# Minibinder design review: TRAP

The target is the signal transduction protein TRAP from Staphylococcaceae.

Target sequence: MFVAQAIFSTKDEASKAILDNKASHAKQDFEGFEGFIDAQVWKSETGSKLEYAIVSKWNDKKDFQAWISRPSHVEEHKNMSKEKKENEEAKVSKIEKQIKKYELVD

Starting binder: GELSREEKTEILLERMLEIAVKEFFEENDPPEAIRAFIRAHLGIIRDAAEDLAEKGIVTEEEIKEKARIAMLLFFLQ

In silico complex, binder last:
């Protein structure tokens, strides 16, 4: 069994809302996918730092890879002003990411 | 001669796809299907490449940072 731990953190107040929103639907995004077993979302708040770990279990690493590239996550061009686009980019630029990958020993 | 805006965009897009696969997904040897899917479906990456192509000289660090931001926008939606 394969386990992916996707860790996202920020100290920036504006970007915390982005992480909270992702955490609120993270488990639902896995439902129904071939090879998906289970998921958990872990939250930590220490001082000004917010951190989420999205942990997912899969039959095989290739199932996780297929989920990452799922068609339902297609991003289209938005009719968004350059100024608004730059504001969103500025927010996510404050987010740190780490993906840890494990083989389940059991 | 000089590269057109479109030619520069395609070069930057290919470089940013390499970075996204290797550094953001942390896959050194991903299946070709994942690369093809990312290329076909990530308008955010193409938008980021177009933004960089509007600049004159672009550093490797700027390419990496723009790719990182584009992938965060994609992944956190």
């Amino acid at each position: 069994m394969f386990v992916a731990q996707a860790i996202f953190s920020t100290k920036d107040e504006a970007s915390k809302a982005i992480l909270d929103n992702k955490a609120s639907h993270a488990k639902q995004d896995f439902e129904g996918f071939e090879g998906f077993i289970d998921a958990q979302v872990w939250k930590s708040e220490t001082g000004s730092k917010l951190e989420y770990a999205i942990v997912s279990k899969w039959n095989d690493k290739k199932d996780f890879q297929a989920w990452i590239s799922r068609p339902s996550h297609v991003e289209e061009h938005k009719n968004m002003s350059k100024e608004k686009k730059e504001n969103e980019e500025a927010k996510v630029s404050k987010i740190e990411k780490q993906i840890k990958k494990y083989e389940l020993v059991d | 001669g000089e590269l057109s805006r479109e030619e520069k965009t395609e070069i930057l897009l290919e470089r940013m796809l390499e970075i996204a696969v290797k550094e953001f997904f942390e896959e050194n040897d991903p299946p070709e299907a994942i690369r093809a899917f990312i290329r076909a479906h990530l308008g955010i990456i193409r938008d980021a490449a177009e933004d960089l192509a509007e600049k004159g000289i672009v550093t490797e660090e700027e390419i990496k940072e723009k790719a990182r931001i584009a992938m965060l926008l994609f992944f956190l939606q």

All structures and binding outcomes here are predictions, and none has been tested by experiment.

## Variant 1

The starting binder, the first reference, receives F to W at position 24 and F to L at position 75. F24 packs and hydrogen-bonds with target K97, while F75 rests on target F8 and makes a backbone hydrogen bond to K22.

Predicted binding is essentially unchanged, so the reference stays. W24 only grazes target I99, and L75 keeps its hydrogen bond while trading F8 for K97.

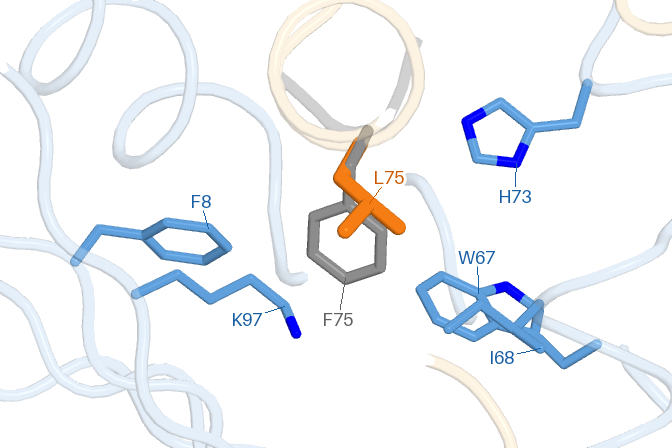
F to L at position 75 near target F8 and K97, with the old side chain gray, the new one orange and target residues blue. Only one of the repeated predictions is pictured each time, with dashes for its possible hydrogen bonds; only those that persist from model to model count as bonds in the text.

## Variant 2

The mutations are L to F at position 72 and L to M at position 76, both in helix 3. L72 contacts target F8 and V92, and L76 sits among target F8, I18, L19, K22 and I95.

Predicted affinity decreases sharply, and the pair is dropped. The binder cannot be placed reliably. One or both leucines may provide a fit that the replacements cannot match.

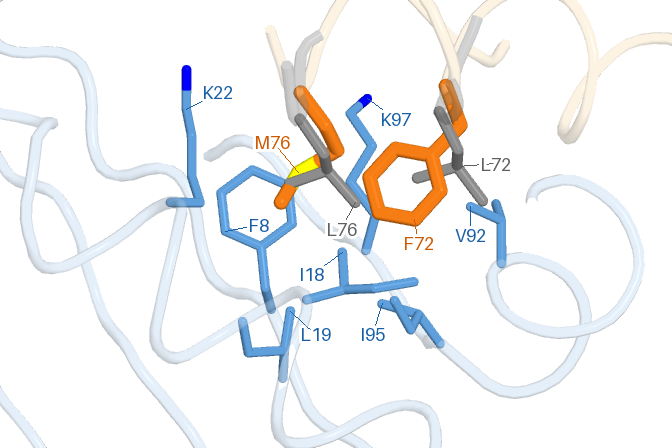
L to F at position 72 and L to M at position 76, with target F8, I18, L19 and V92.

## Variant 3

Helix 3 takes K to E at position 66 and F to I at position 74. K66 forms a salt bridge with target E89, and F74 lies against target H73.

This variant scores below the reference and is set aside. E66 has no stable partner, and I74 only brushes H73. Either the charge reversal or the reduced packing could be responsible.

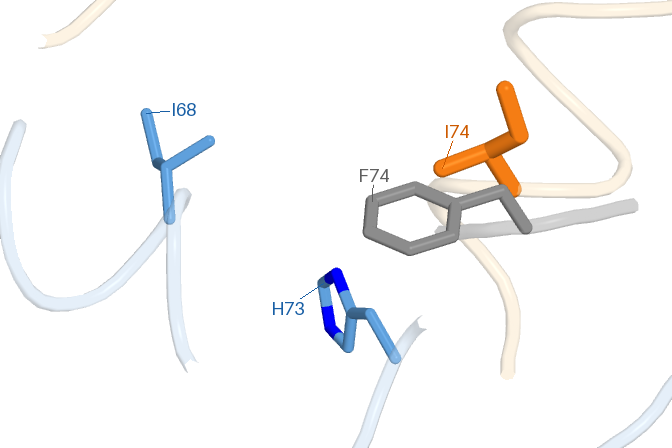
F to I at position 74, beside target I68 and H73.

## Variant 4

Here F to W at position 74 accompanies Q to N at position 77. F74 leans on target H73, while the terminal Q77 skims target K22, H25 and H73.

The predicted effect is neutral, and neither mutation is kept. W74 retains the H73 packing and adds a backbone hydrogen bond to it, while N77 remains peripheral. There seems to be room for a larger ring at position 74.

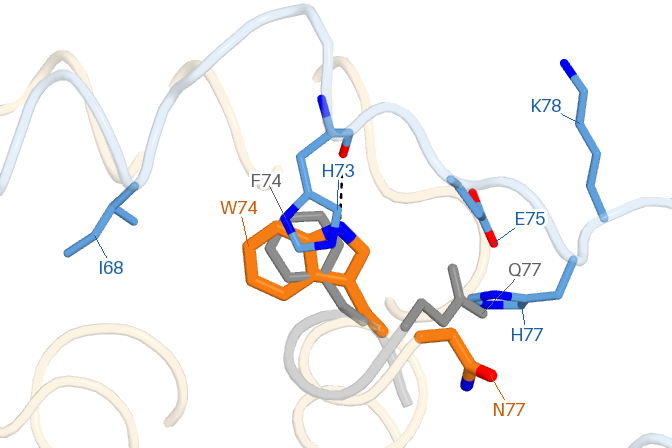
F to W at position 74 and Q to N at position 77, with target I68, H73 and H77.

## Variant 5

The mutation is F to M at position 75, where the binder meets target F8 and forms a backbone hydrogen bond to K22.

The variant scores about level with the reference, which stays. M75 preserves both interactions and reaches target K97 and I99, suggesting that a flexible hydrophobic chain can replace the ring.

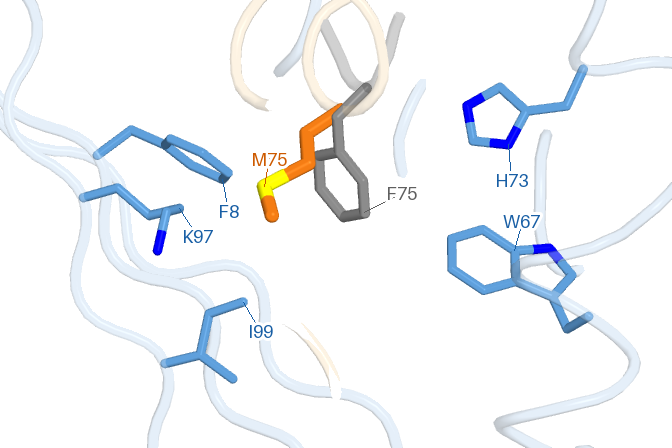
F to M at position 75, among target F8, K97 and I99.

## Variant 6

Helix 2 receives E to Y at position 54, which makes only glancing contact with target K82.

Predicted affinity hardly moves, and the mutation is left behind. Y54 finds no lasting contact, so this position probably contributes little.

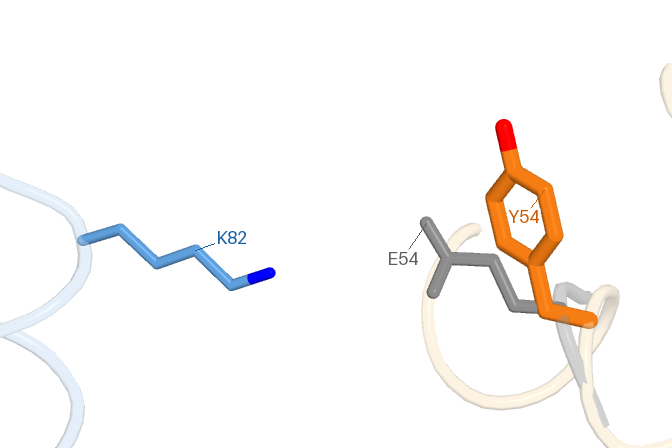
E to Y at position 54, near target K82.

## Variant 7

This variant combines L to R at position 73 with F to W at position 74. L73 lies against target E88 and V92, and F74 against target H73.

It is expected to be a much stronger binder and becomes the reference. R73 forms salt bridges with target E88 and E89 while still touching V92, and W74 spans target I68 and H73. Elsewhere, binder E23 pairs with target K97, and binder F24 moves from K97 to I68.

Arginine plausibly suits the acidic target helix. W74 brings no gain in variant 4, which points to R73 or the combination, but neither mutation is tested alone.

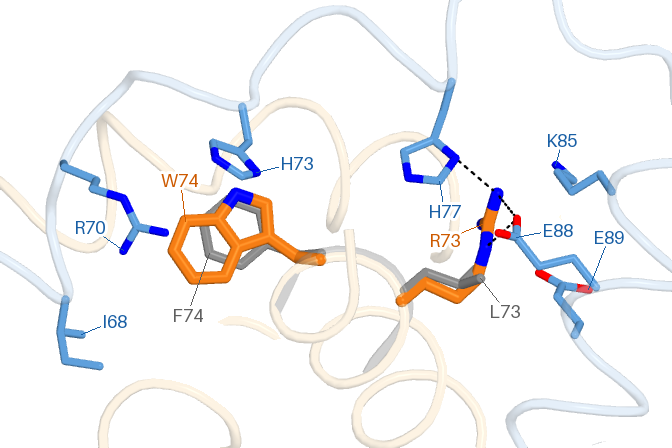
L to R at position 73 and F to W at position 74, with target I68, H73, E88 and E89.

## Variant 8

The mutations are A to Y at position 40 and L to Y at position 76. A40 touches target S69, and L76 occupies the target pocket of F8, I18, L19, K22 and I95.

Predicted binding is far weaker, so both are discarded. Y40 has no steady partner, Y76 meets the same pocket residues, and the binder shifts on the target. Extra bulk at either site may prevent it from seating as before.

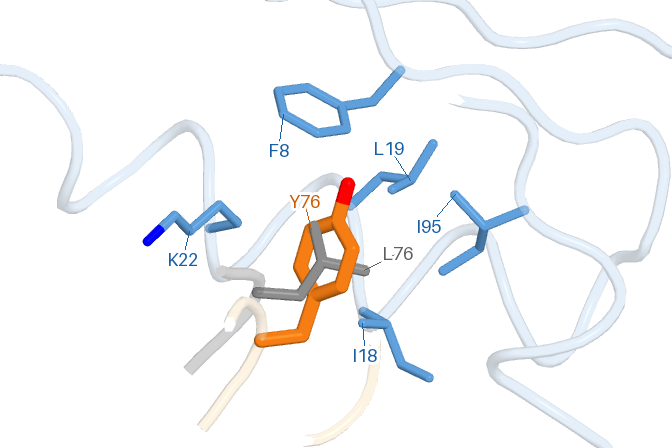
L to Y at position 76, among target F8, I18, L19, K22 and I95.

## Variant 9

The sole mutation is L to I at position 76, whose leucine reaches target F8, I18, L19, K22 and I95.

Predicted affinity decreases, and leucine stays. I76 loses I18 and L19. Isoleucine branches closer to the backbone and probably cannot reach as deeply, so shape appears to matter even at equal size.

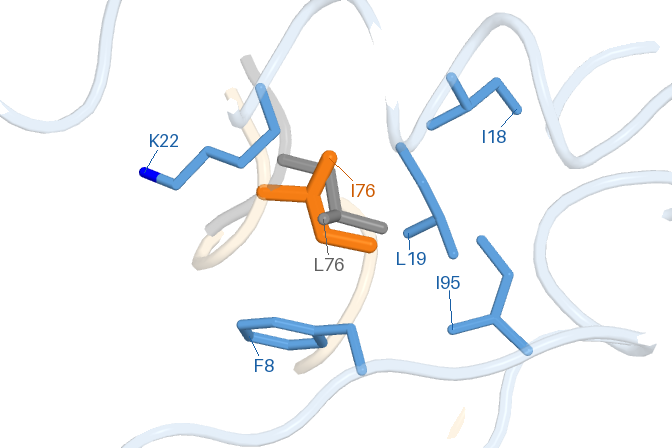
L to I at position 76, with target F8, I18, L19, K22 and I95.

## Variant 10

L to E at position 72 is paired with R to T at position 73. L72 covers target F8, V92, I95 and K97, while R73 bridges to target E88 and E89.

The predicted effect is strongly negative, and the reference holds. The binder changes pose, with E72 touching only K97 and T73 only E88. A charge on a hydrophobic patch and the lost salt bridges are both plausible causes.

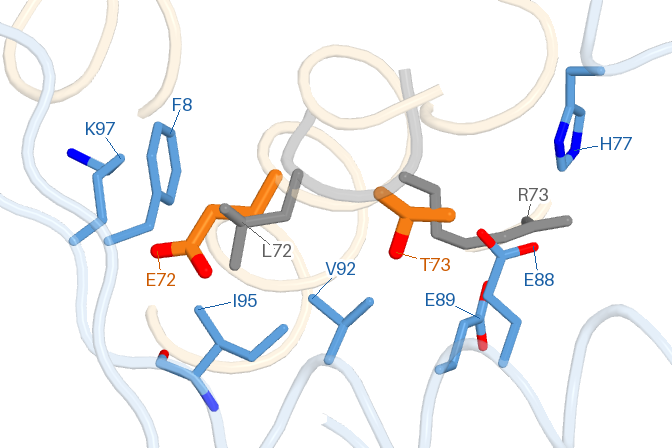
L to E at position 72 and R to T at position 73, with target F8, E88, E89 and K97.

## Variant 11

A binder loop takes P to D at position 30, where proline lightly touches target Q65.

Predicted binding is stronger, making this the new reference. D30 has no persistent target contact, and binder E26 loses a salt bridge to target K61, so the contacts do not explain the gain. A change in loop flexibility is one possibility.

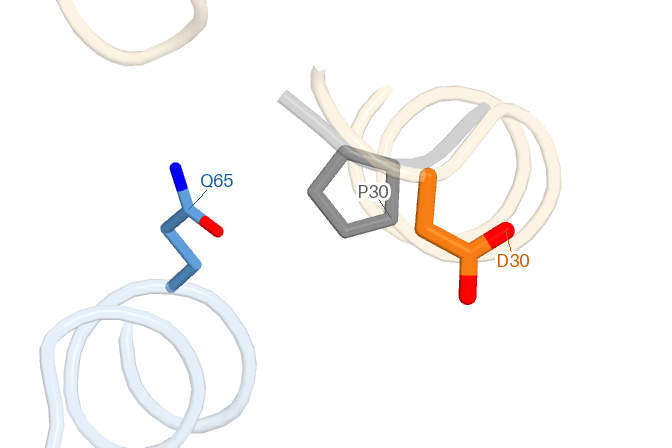
P to D at position 30, near target Q65.

## Variant 12

The mutations are F to M at position 25 and Q to T at position 77. F25 rests on target Q65, and Q77 grazes target K22, H25 and D29.

The variant scores below the reference and is not kept. M25 scarcely reaches Q65, T77 meets target H77, and binder F24 loses contacts with target F64 and Q65. The F25 ring may help position its neighbours, though its role is not isolated.

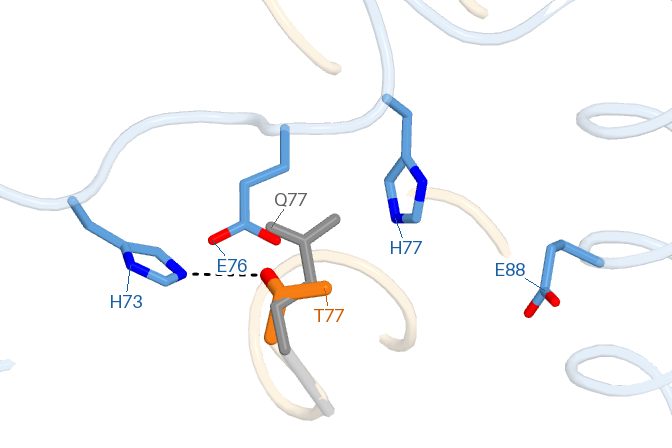
Q to T at position 77, with target H73, H77 and E88.

## Variant 13

I to P at position 44 comes with Q to L at position 77. I44 has no stable target contact in the reference, and Q77 skims target K22, H25 and D29.

A weaker binder is expected, so neither is adopted. L77 contacts target E88, while binder D51 loses its salt bridge to target K85. Proline may distort helix 2, although a cost from replacing Q77 cannot be excluded.

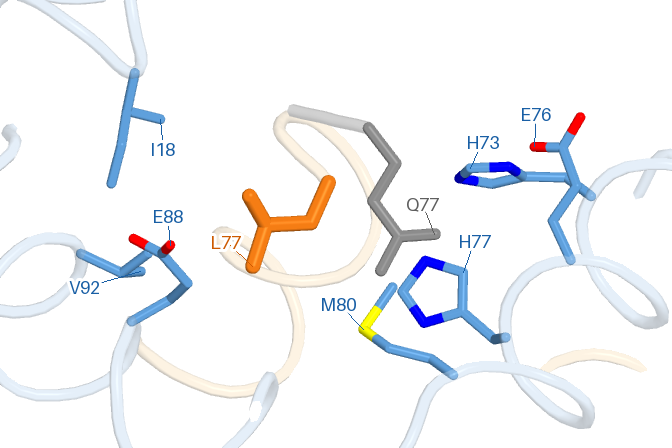
Q to L at position 77, with target H77, M80 and E88.

## Variant 14

The mutation is L to W at position 72, which faces target F8, V92, I95 and K97.

Predicted affinity is about the same, and leucine is retained. W72 keeps F8 and K97 but exchanges V92 and I95 for target Q98 and I99. The new packing may offset what is lost.

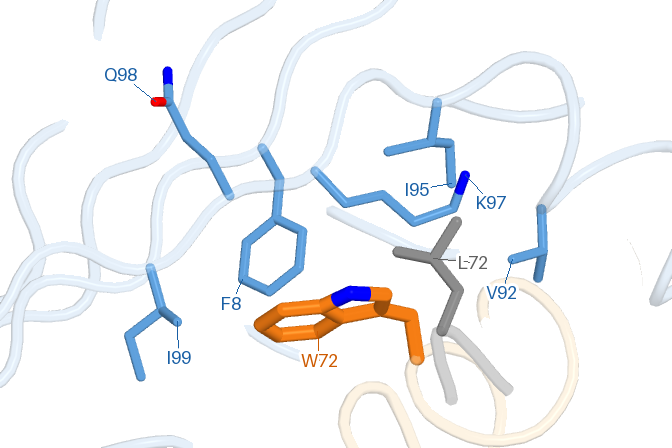
L to W at position 72, among target F8, V92, K97 and I99.

## Variant 15

R to Q at position 68 joins L to F at position 72. R68 hydrogen-bonds to the backbone of target S93 and I95, and L72 contacts target F8, V92, I95 and K97.

The predicted effect is negative, and the pair is dropped. Q68 merely brushes K97, while F72 lies on target F8, K97 and I99. Since position 72 tolerates tryptophan, the lost arginine hydrogen bonds are the likelier cause, though this is not tested separately.

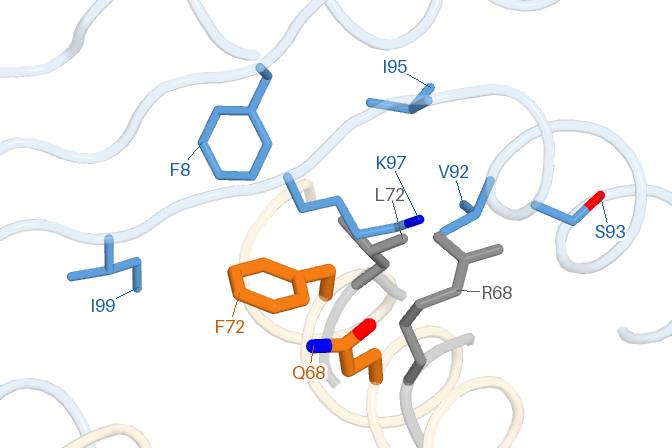
R to Q at position 68 and L to F at position 72, with target F8, S93, I95 and K97.

## Variant 16

The mutation is R to F at position 73, where arginine pairs with target E88 and E89 and touches V92.

Predicted binding is comparable, and arginine stays. F73 spreads over target H77, E88, E89 and V92, and binder W74 gains a backbone hydrogen bond to target H73. Broad packing can apparently substitute for the salt bridges.

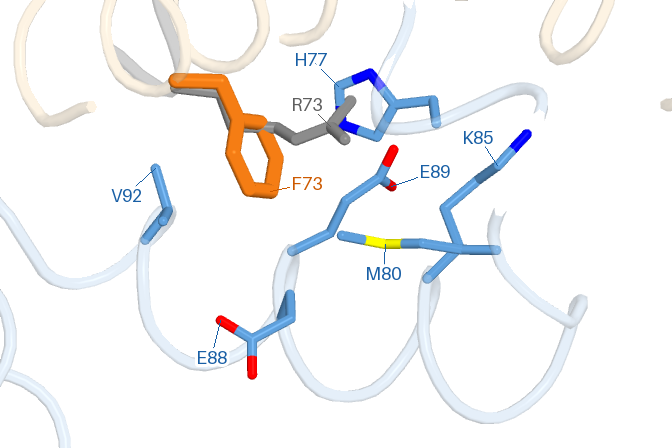
R to F at position 73, with target H77, E88, E89 and V92.

## Variant 17

Helix 2 takes F to T at position 37. F37 sits against target I68 and makes a backbone hydrogen bond to S69.

Predicted affinity decreases greatly, and the mutation is rejected. T37 touches only S69, and binder F75 also loses I68. The ring likely holds together a hydrophobic cluster that small, polar threonine cannot support.

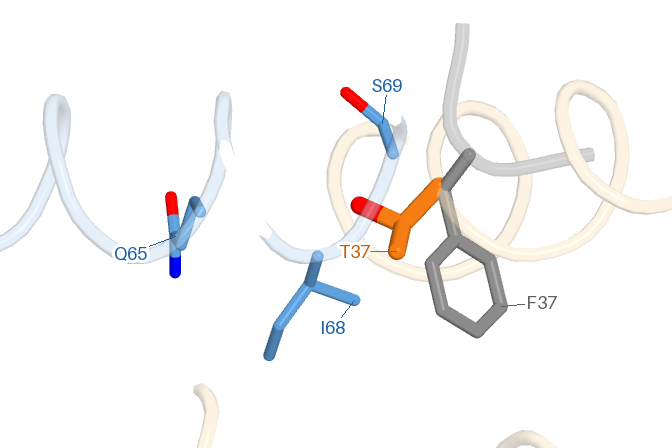
F to T at position 37, beside target Q65, I68 and S69.

## Final design and guidance

The best design is variant 11, which carries P to D at position 30, L to R at position 73 and F to W at position 74. Its modelled interface is confident, and it is expected to be a much stronger binder than the start.

Final binder: GELSREEKTEILLERMLEIAVKEFFEENDDPEAIRAFIRAHLGIIRDAAEDLAEKGIVTEEEIKEKARIAMLRWFLQ

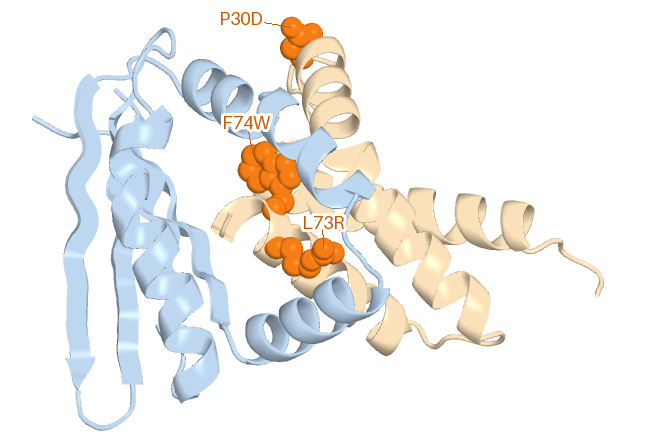
The final complex, with the target pale blue, the binder pale orange and side chains that differ from the start as orange spheres.

The predictions favor hydrophobic packing around target F8 and I68. The clearest preferences are binder L76, in the pocket beside F8, and binder F37, against I68, where binder F24, W74 and F75 also gather. Positions 72 and 75 accept other hydrophobic side chains, such as tryptophan and methionine respectively.

Around this core, the models favor a large residue at binder position 73, either arginine or phenylalanine, and aspartate over proline at position 30. Paired mutations give more tentative support for keeping binder K66 opposite target E89 and binder R68 against the backbone of target S93 and I95.

The predictions argue against isoleucine at position 76 and threonine at position 37. Less certainly, they discourage tyrosine at 40 or 76, acidic residues at 66 or 72, and proline within helix 2.